# Reading nanobody mutations against a bacterial PaaI family thioesterase

The target, a PaaI family thioesterase: MTVQGGDVQKTHLCVSAEFVGQVERIESGKSSRVSLTVNSKMRVDEKGLAHGGFAFGLADYAAMVAVNDPYVVLLSSQARFLKPVIVGDRLEAQAEVTDEEGKKRKVHCEVFNQDRQKVFEGEFLCLVLTQHLLDKRID

The starting nanobody: EVQLVESGGGLVQPGGSLTLSCAASGFTFSIVSMAWYRQAPGKKRELVAFIYPSGDAYYMDSVKGRFTISRDNAKNSVYLQMNSLRAEDTAVYYCAANQRGEIDPSWGQGTLVTVSS

Predicted complex (target, then binder):
């Protein structure tokens, strides 16, 4: 799909947009914006509370596309779940690369709902590999 | 210490214009999403406009096309240009900062806008 403005996406090309979000903007090595509408398949109960993993997944995806390298992988993260997310919420993640050192990238991401309340924030430590992770010898 | 100081409010006739300013200090302004809220007497505080660090903006429906939020990262300031003002725009306008690590925004003291003949 076409990204409105910014660079062409080079990573995470096979994810399901329904569950991880739609990329709205990429500035490679700098920032990204990704949106996600929370659907009923994400709920944890009949009241429509969403599983926290979907806000995290959205933020992680935004962080990966902000780095936008074919061989980026997530090394670690720290996450804060700030407000409840419910079915029907329209979430928007803004990711900013805050540090680059060698192969490492530190990415800060914040997620806002349709009322511009912050529902999630996280730090993502990413590693840019020289080849696909599955091409490395594991034995 | 975080400080947000609003200015530019006043009395204006319907159809008139005002520019609100918010001077920010005590945090790294360039990485923080900023917003303007307003509160009319007897009503809940409502989001008017929101701006990402990138400059991308969001507006409530009733002000789209009339209000413009902008930011100047070099001056640590956010602005609200209000055109085509209507009586229903009368409210106290608050600058808000969505600081990292905080659940709720930090708020300024507010500036009063009165739209009246």
């Amino acid at each position: 799909m076409t990204v409105q403005g910014g660079d062409v996406q080079k990573t995470h090309l096979c994810v399901s947009a329904e569950f991880v979000g739609q990329v709205e903007r990429i500035e490679s090595g700098k920032s990204s914006r990704v949106s996600l509408t929370v659907n009923s398949k994400m709920r944890v109960d009949e009241k429509g509370l969403a599983h926290g993993g979907f806000a995290f997944g959205l933020a992680d995806y935004a962080a990966m596309v902000a780095v936008n390298d074919p061989y980026v992988v997530l090394l670690s993260s720290q996450a804060r779940f700030l407000k409840p997310v419910i079915v029907g919420d329209r979430l928007e993640a803004q990711a900013e690369v805050t540090d680059e050192e060698g192969k490492k990238r530190k990415v800060h991401c914040e997620v806002f709902n349709q009322d511009r309340q912050k529902v999630f924030e996280g730090e993502f430590l990413c590693l840019v590999l020289t080849q696909h992770l599955l091409d490395k010898r594991i034995d | 210490e975080v400080q947000l100081v609003e200015s530019g409010g006043g009395l204006v006739q319907p159809g008139g214009s005002l520019t609100l300013s918010c001077a920010a200090s005590g945090f790294t302004f360039s990485i923080v999403s900023m917003a303007w809220y307003r509160q009319a007497p007897g009503k809940k505080r409502e989001l008017v406009a929101f701006i990402y660090p990138s400059g991308d903006a969001y507006y409530m429906d009733s002000v789209k096309g009339r209000f413009t939020i902008s930011r100047d990262n070099a001056k640590n300031s956010v602005y609200l240009q209000m055109n085509s003002l209507r009586a229903e725009d009368t409210a106290v306008y608050y600058c808000a900062a969505n600081q990292r690590g905080e659940i709720d925004p930090s708020w300024g003291q507010g500036t009063l806008v009165t739209v009246s003949s």

The site lay mostly on the target's β-strands, where Phe112 and His108 sat among charged and polar side chains, with loops contributing Leu82, Lys83, Arg116 and Lys118. Every structure and outcome here was computed, and none was measured.

Numbering runs sequentially along each chain, without an antibody scheme. All mutations were made in the nanobody, each trial starting from the best design so far, called the parent.

## 1. Asn98Glu, Arg100Tyr and Gly101Lys

Together, Asn98Glu, Arg100Tyr and Gly101Lys in CDR3 gave a large predicted loss. In the parent, Asn98 rested against target Phe112, Arg100 hydrogen-bonded to target His108, and the Gly101 backbone bonded to target Arg80 and Glu121. The variant could not be placed reliably, and no single mutation could be blamed.

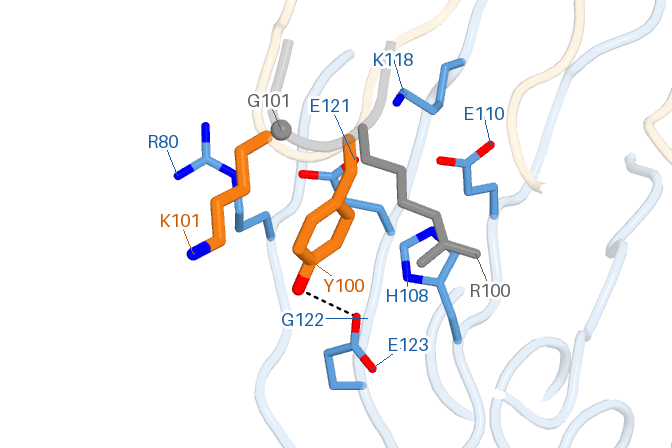
Arg100Tyr and Gly101Lys near target Arg80, His108 and Glu121, with old side chains gray, new ones orange and target residues blue. Here and below, any dashes link polar atoms that lie close in one sampled model; a bond that most other predictions lack is treated as absent in the text.

## 2. Arg100Tyr

Arg100Tyr alone was predicted to be strongly deleterious. Arginine had both packed against and hydrogen-bonded to target His108, whereas tyrosine left the binding mode uncertain. A bulky, rigid aromatic side chain may fit this part of CDR3 poorly.

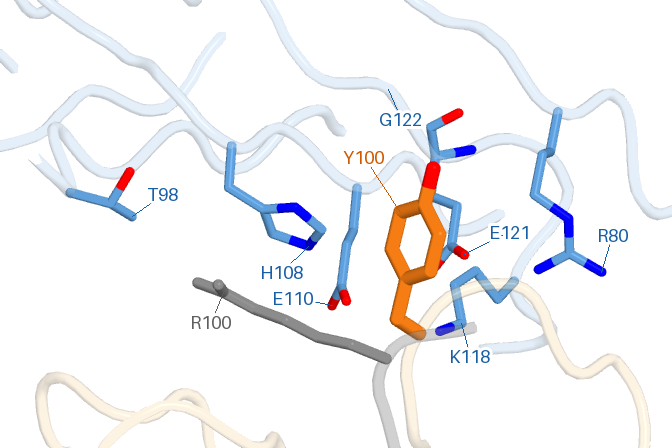
Arg100Tyr laid onto the parent's pose, near target His108 and Glu110.

## 3. Ser33Arg

With Ser33Arg in CDR1, computed binding went down sharply. Serine had only grazed target Phe112, and the variant gave no trustworthy complex. Arginine may have been too large here, and its charge could have been repelled by nearby target Arg116.

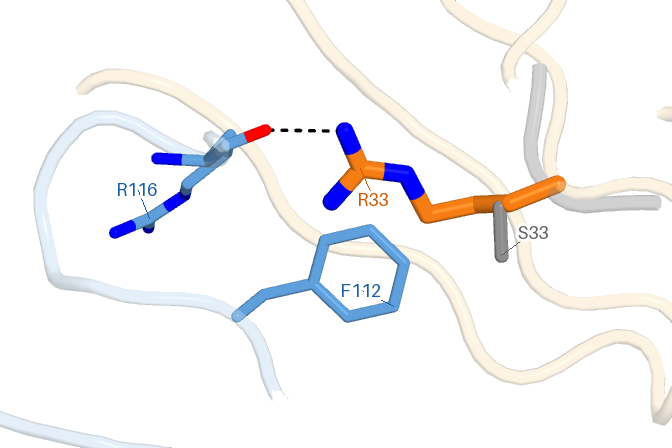
Ser33Arg beside target Phe112 and Arg116.

## 4. Ser33Phe, Gln99Pro and Ile103Val

Combining Ser33Phe with Gln99Pro and Ile103Val in CDR3 was expected to reduce affinity greatly. The parent's Gln99 backbone bonded to target Lys118, and Ile103 leaned on target Leu82. Phenylalanine might have crowded target Phe112, or proline distorted the loop, but without a dependable model both remained guesses.

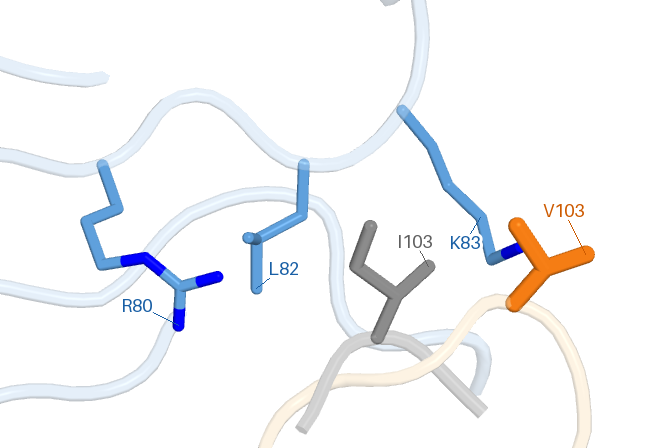
Ile103Val superimposed on the parent's pose, near target Leu82 and Lys83.

## 5. Phe50Glu and Tyr58Trp

The CDR2 pair Phe50Glu and Tyr58Trp produced a large predicted loss. Both original rings lay against target Arg116, and Phe50 also met target Phe112. The new contacts were unresolved, although burying a carboxylate against an aromatic ring would plausibly be costly.

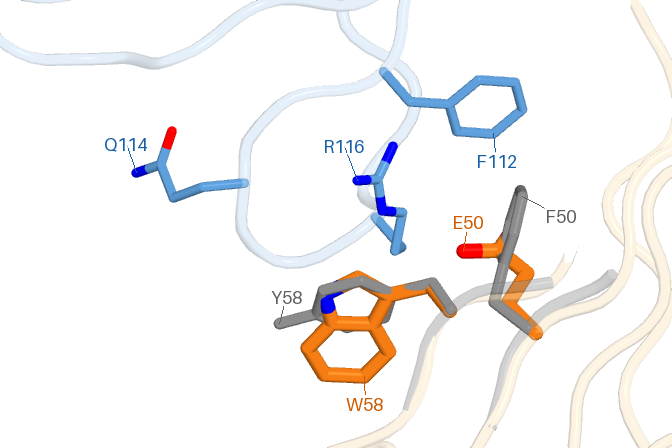
Phe50Glu and Tyr58Trp laid onto the parent's pose, near target Phe112 and Arg116.

## 6. Asn98Asp

Asn98Asp was predicted to be deleterious, though less severely than the preceding changes. This CDR3 asparagine had touched target Phe112, and the variant's placement was uncertain. Since aspartate has nearly the same shape, its charge was the likelier problem.

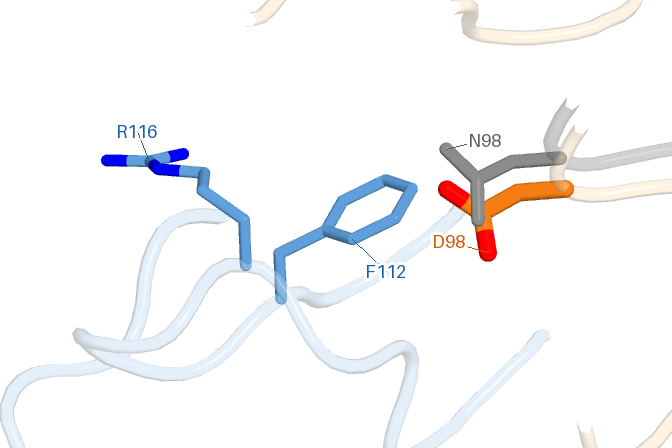
Asn98Asp near target Phe112 and Arg116.

## 7. Tyr52His and Tyr58Trp

Tyr52His with Tyr58Trp sent computed binding far down. In CDR2, Tyr52 had hydrogen-bonded to target Glu92 and Arg116 while lying against target Gln94 and Phe112. No convincing complex emerged. Histidine may have lacked tyrosine's reach, but tryptophan, shared with trial 5, could also have been responsible.

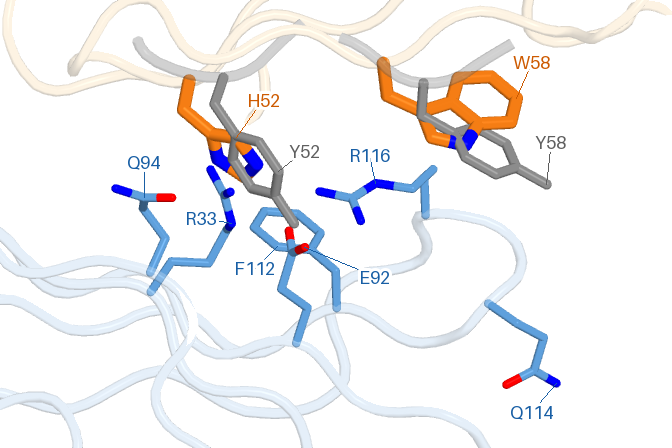
Tyr52His and Tyr58Trp near target Glu92, Phe112 and Arg116.

## 8. Ile103Ala

Ile103Ala in CDR3 gave a large predicted gain and became the parent. Both side chains contacted target Leu82, so the contacts alone did not explain it. Perhaps a methyl group let the loop settle more comfortably than branched isoleucine had.

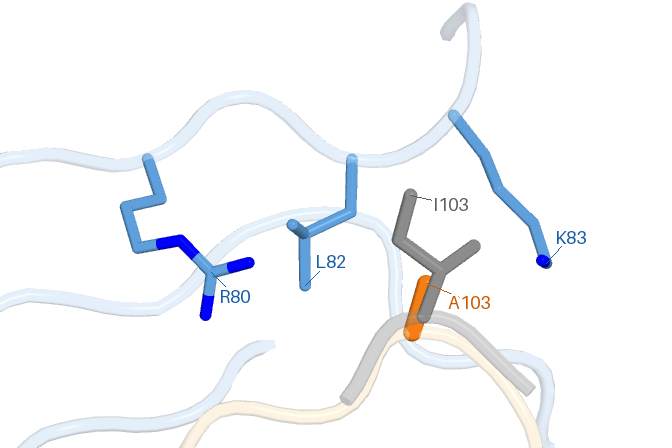
Ile103Ala beside target Arg80, Leu82 and Lys83.

## 9. Ser54Arg

Ser54Arg in CDR2 was predicted to be neutral and was not kept. Serine's hydrogen bond to target Arg25 gave way to salt bridges with target Glu27 and Glu96, while binder Pro53 gained contact with target Gln94. The cost of desolvating and ordering arginine may have cancelled the benefit.

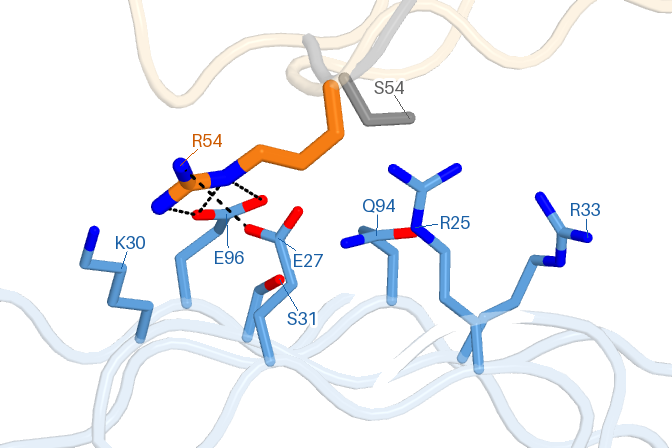
Ser54Arg among target Arg25, Glu27 and Glu96.

## 10. Phe50Met and Tyr58Gly

Phe50Met plus Tyr58Gly was expected to reduce affinity substantially. Methionine still reached target Phe112, but neither new residue held target Arg116. Binder Tyr52 and Asp56 also stopped packing against target Arg33. A new hydrogen bond from Ser54 to target Glu96 apparently could not compensate.

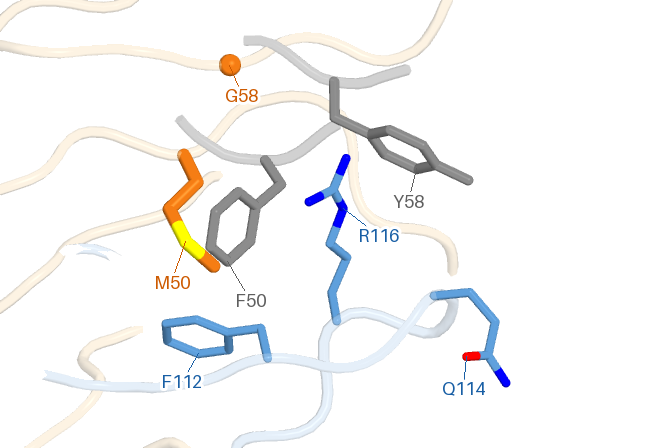
Phe50Met and Tyr58Gly near target Phe112 and Arg116.

## 11. Phe50Ser

Phe50Ser caused a large predicted loss by itself. Serine lost target Phe112 and only brushed target Arg116. Neighboring CDR2 packing against target Arg33 and Arg116 also disappeared, despite new contacts with target Glu96 and Lys83. This suggested that the phenyl ring supported the surrounding interface too.

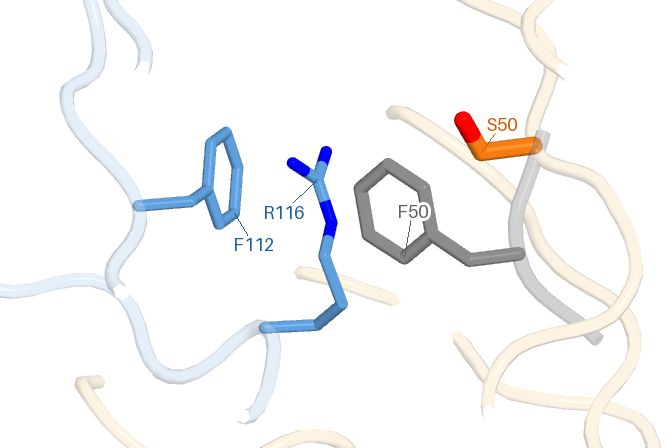
Phe50Ser beside target Phe112 and Arg116.

## 12. Arg100Pro and Glu102Ser

Arg100Pro with Glu102Ser in CDR3 was predicted to be beneficial, and both were carried forward. Proline stayed against target His108 without arginine's hydrogen bond, and position 102 kept its backbone bond to target Lys118. Binder Ile31, Pro53 and the Asn98 backbone gained contacts with target His108, Glu96 and Lys118, respectively. Proline may have stiffened a suitable loop shape, but its effect could not be separated from serine's.

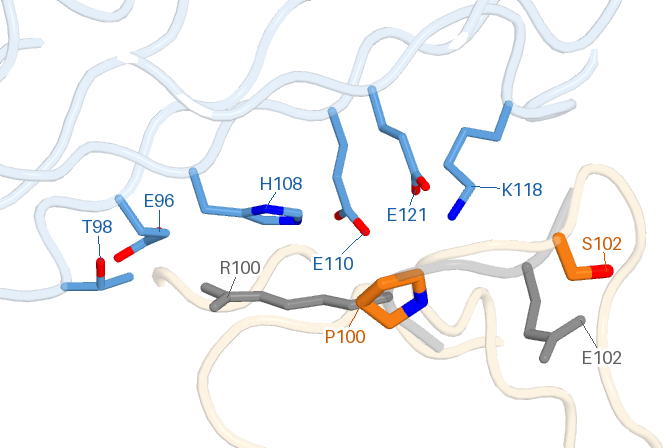
Arg100Pro and Glu102Ser near target His108 and Lys118.

## 13. Ile31Gln

After Ile31Gln in CDR1, computed binding went down steeply. Isoleucine had spanned target Thr98 and His108, while glutamine retained only the threonine contact. The binder's Asn98 backbone also lost its bond to target Lys118. This patch seemed to prefer a branched hydrophobic side chain to a flexible amide.

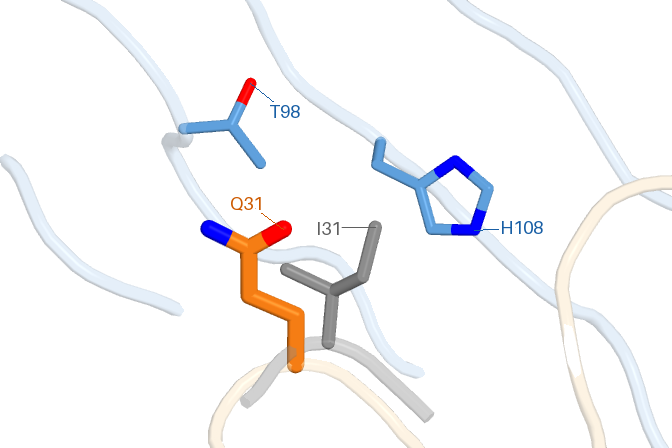
Ile31Gln beside target Thr98 and His108.

## 14. Ser54Arg

On the updated parent, Ser54Arg was again predicted to be neutral and was set aside. Serine had scarcely reached target Gln94 and Glu96, whereas arginine formed salt bridges with target Glu27 and Glu96 and a hydrogen bond to target Ser31. Once more, extra polar contacts brought no net advantage.

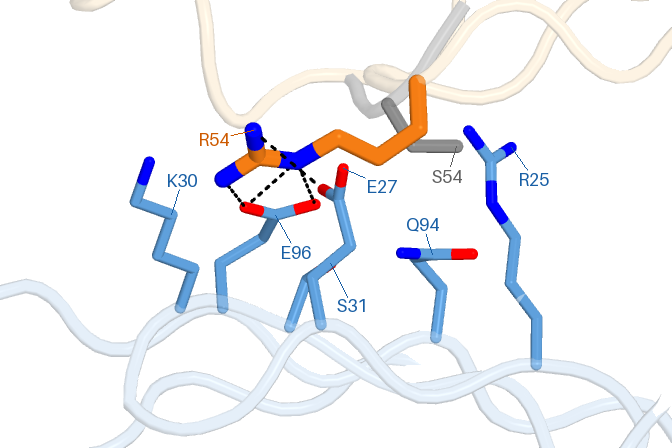
Ser54Arg near target Glu27, Ser31 and Glu96.

## 15. Tyr52Glu, Gln99Arg and Ala103Glu

The combination of Tyr52Glu, Gln99Arg and Ala103Glu was predicted to be highly deleterious, with no reliable bound arrangement. Glutamate at 52 removed a well-packed ring and could have repelled target Glu92. At 103, it may have crowded target Leu82 and Lys83, where alanine had nestled. Gln99 had bonded to target Lys118 through its backbone, making that mutation a less obvious suspect.

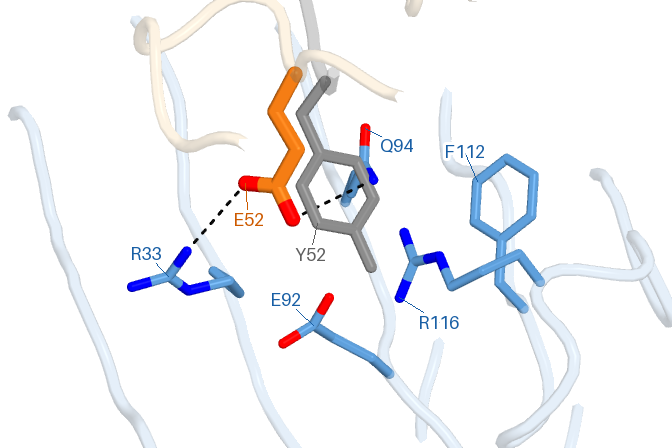
Tyr52Glu among target Arg33, Glu92, Phe112 and Arg116.

## 16. Val32Ala, Ser54Arg and Gln99Arg

Val32Ala, Ser54Arg and Gln99Arg together were expected to enhance affinity, and this variant became the parent. In CDR1, alanine gave up valine's faint contact with target Glu110. Arg54 paired with target Glu27 and Glu96, and Arg99 preserved the backbone bond to target Lys118. Meanwhile, binder Asn98 lost its bond to that lysine, and Pro100 lost its packing against target His108. Because Ser54Arg alone had been neutral, the gain probably needed at least one companion mutation, but the contacts did not reveal which.

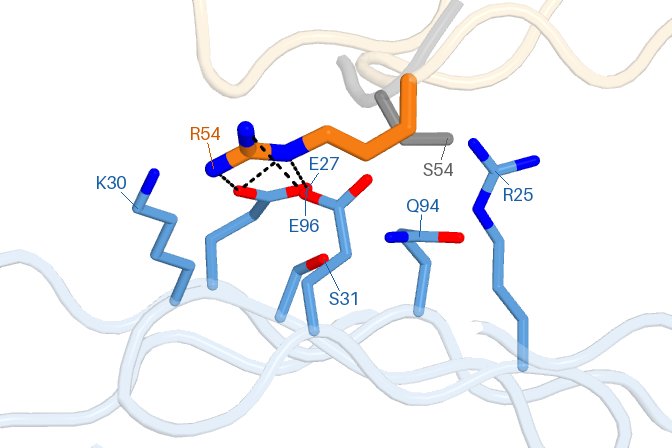
Ser54Arg beside target Glu27, Ser31 and Glu96.

## 17. Ala103Phe

Ala103Phe brought a large predicted loss and was discarded. Phenylalanine still touched target Leu82, but the backbone hydrogen bond to target Lys83 vanished. As with isoleucine, extra bulk probably kept CDR3 from seating well.

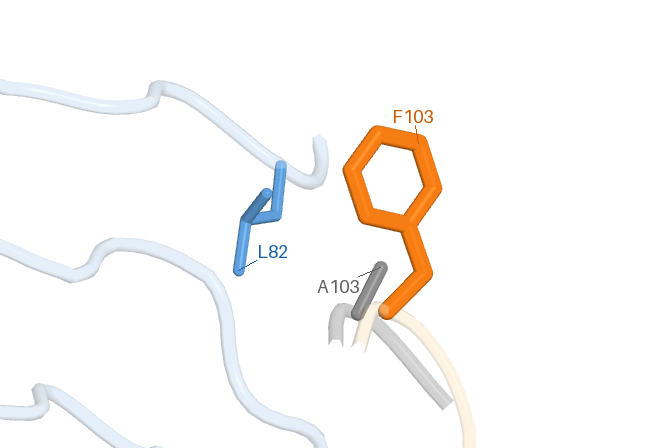
Ala103Phe against target Leu82.

## The resulting design and what the target wants

The best design came from trial 16. It carried Val32Ala, Ser54Arg, Gln99Arg, Arg100Pro, Glu102Ser and Ile103Ala, and was predicted to bind far better than the start, in a confidently modelled complex.

Its sequence: EVQLVESGGGLVQPGGSLTLSCAASGFTFSIASMAWYRQAPGKKRELVAFIYPRGDAYYMDSVKGRFTISRDNAKNSVYLQMNSLRAEDTAVYYCAANRPGSADPSWGQGTLVTVSS

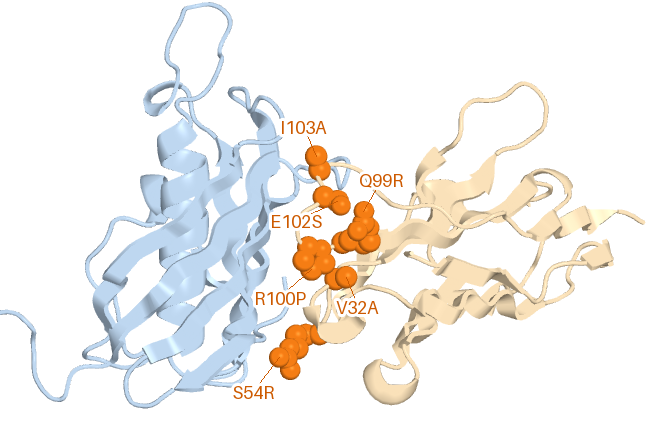
The final complex, with the target pale blue, the nanobody pale orange and side chains differing from the start as orange spheres.

The predictions favored an aromatic CDR2 core, with Phe50 and Tyr52 covering target Phe112 and joining Tyr58 around target Arg116. Of these, only Phe50 was tested alone. They also favored hydrophobic Ile31 against target Thr98 and His108, small side chains at binder positions 33 and 103, and neutral Asn98.

CDR3 held target Arg80, Lys83, Lys118 and Glu121 largely through its backbone, so loop shape probably mattered. Binder Asp56 formed salt bridges with target Arg25 and Arg33, as did Asp104 with target Lys83, though neither was varied. Those from binder Arg54 offered no predicted gain on their own.

The changes to avoid in the binder, by these predictions, were stripping the CDR2 rings, putting a polar residue at 31 or an acid at 98, adding bulk at 33 or 103, and placing tyrosine at 100.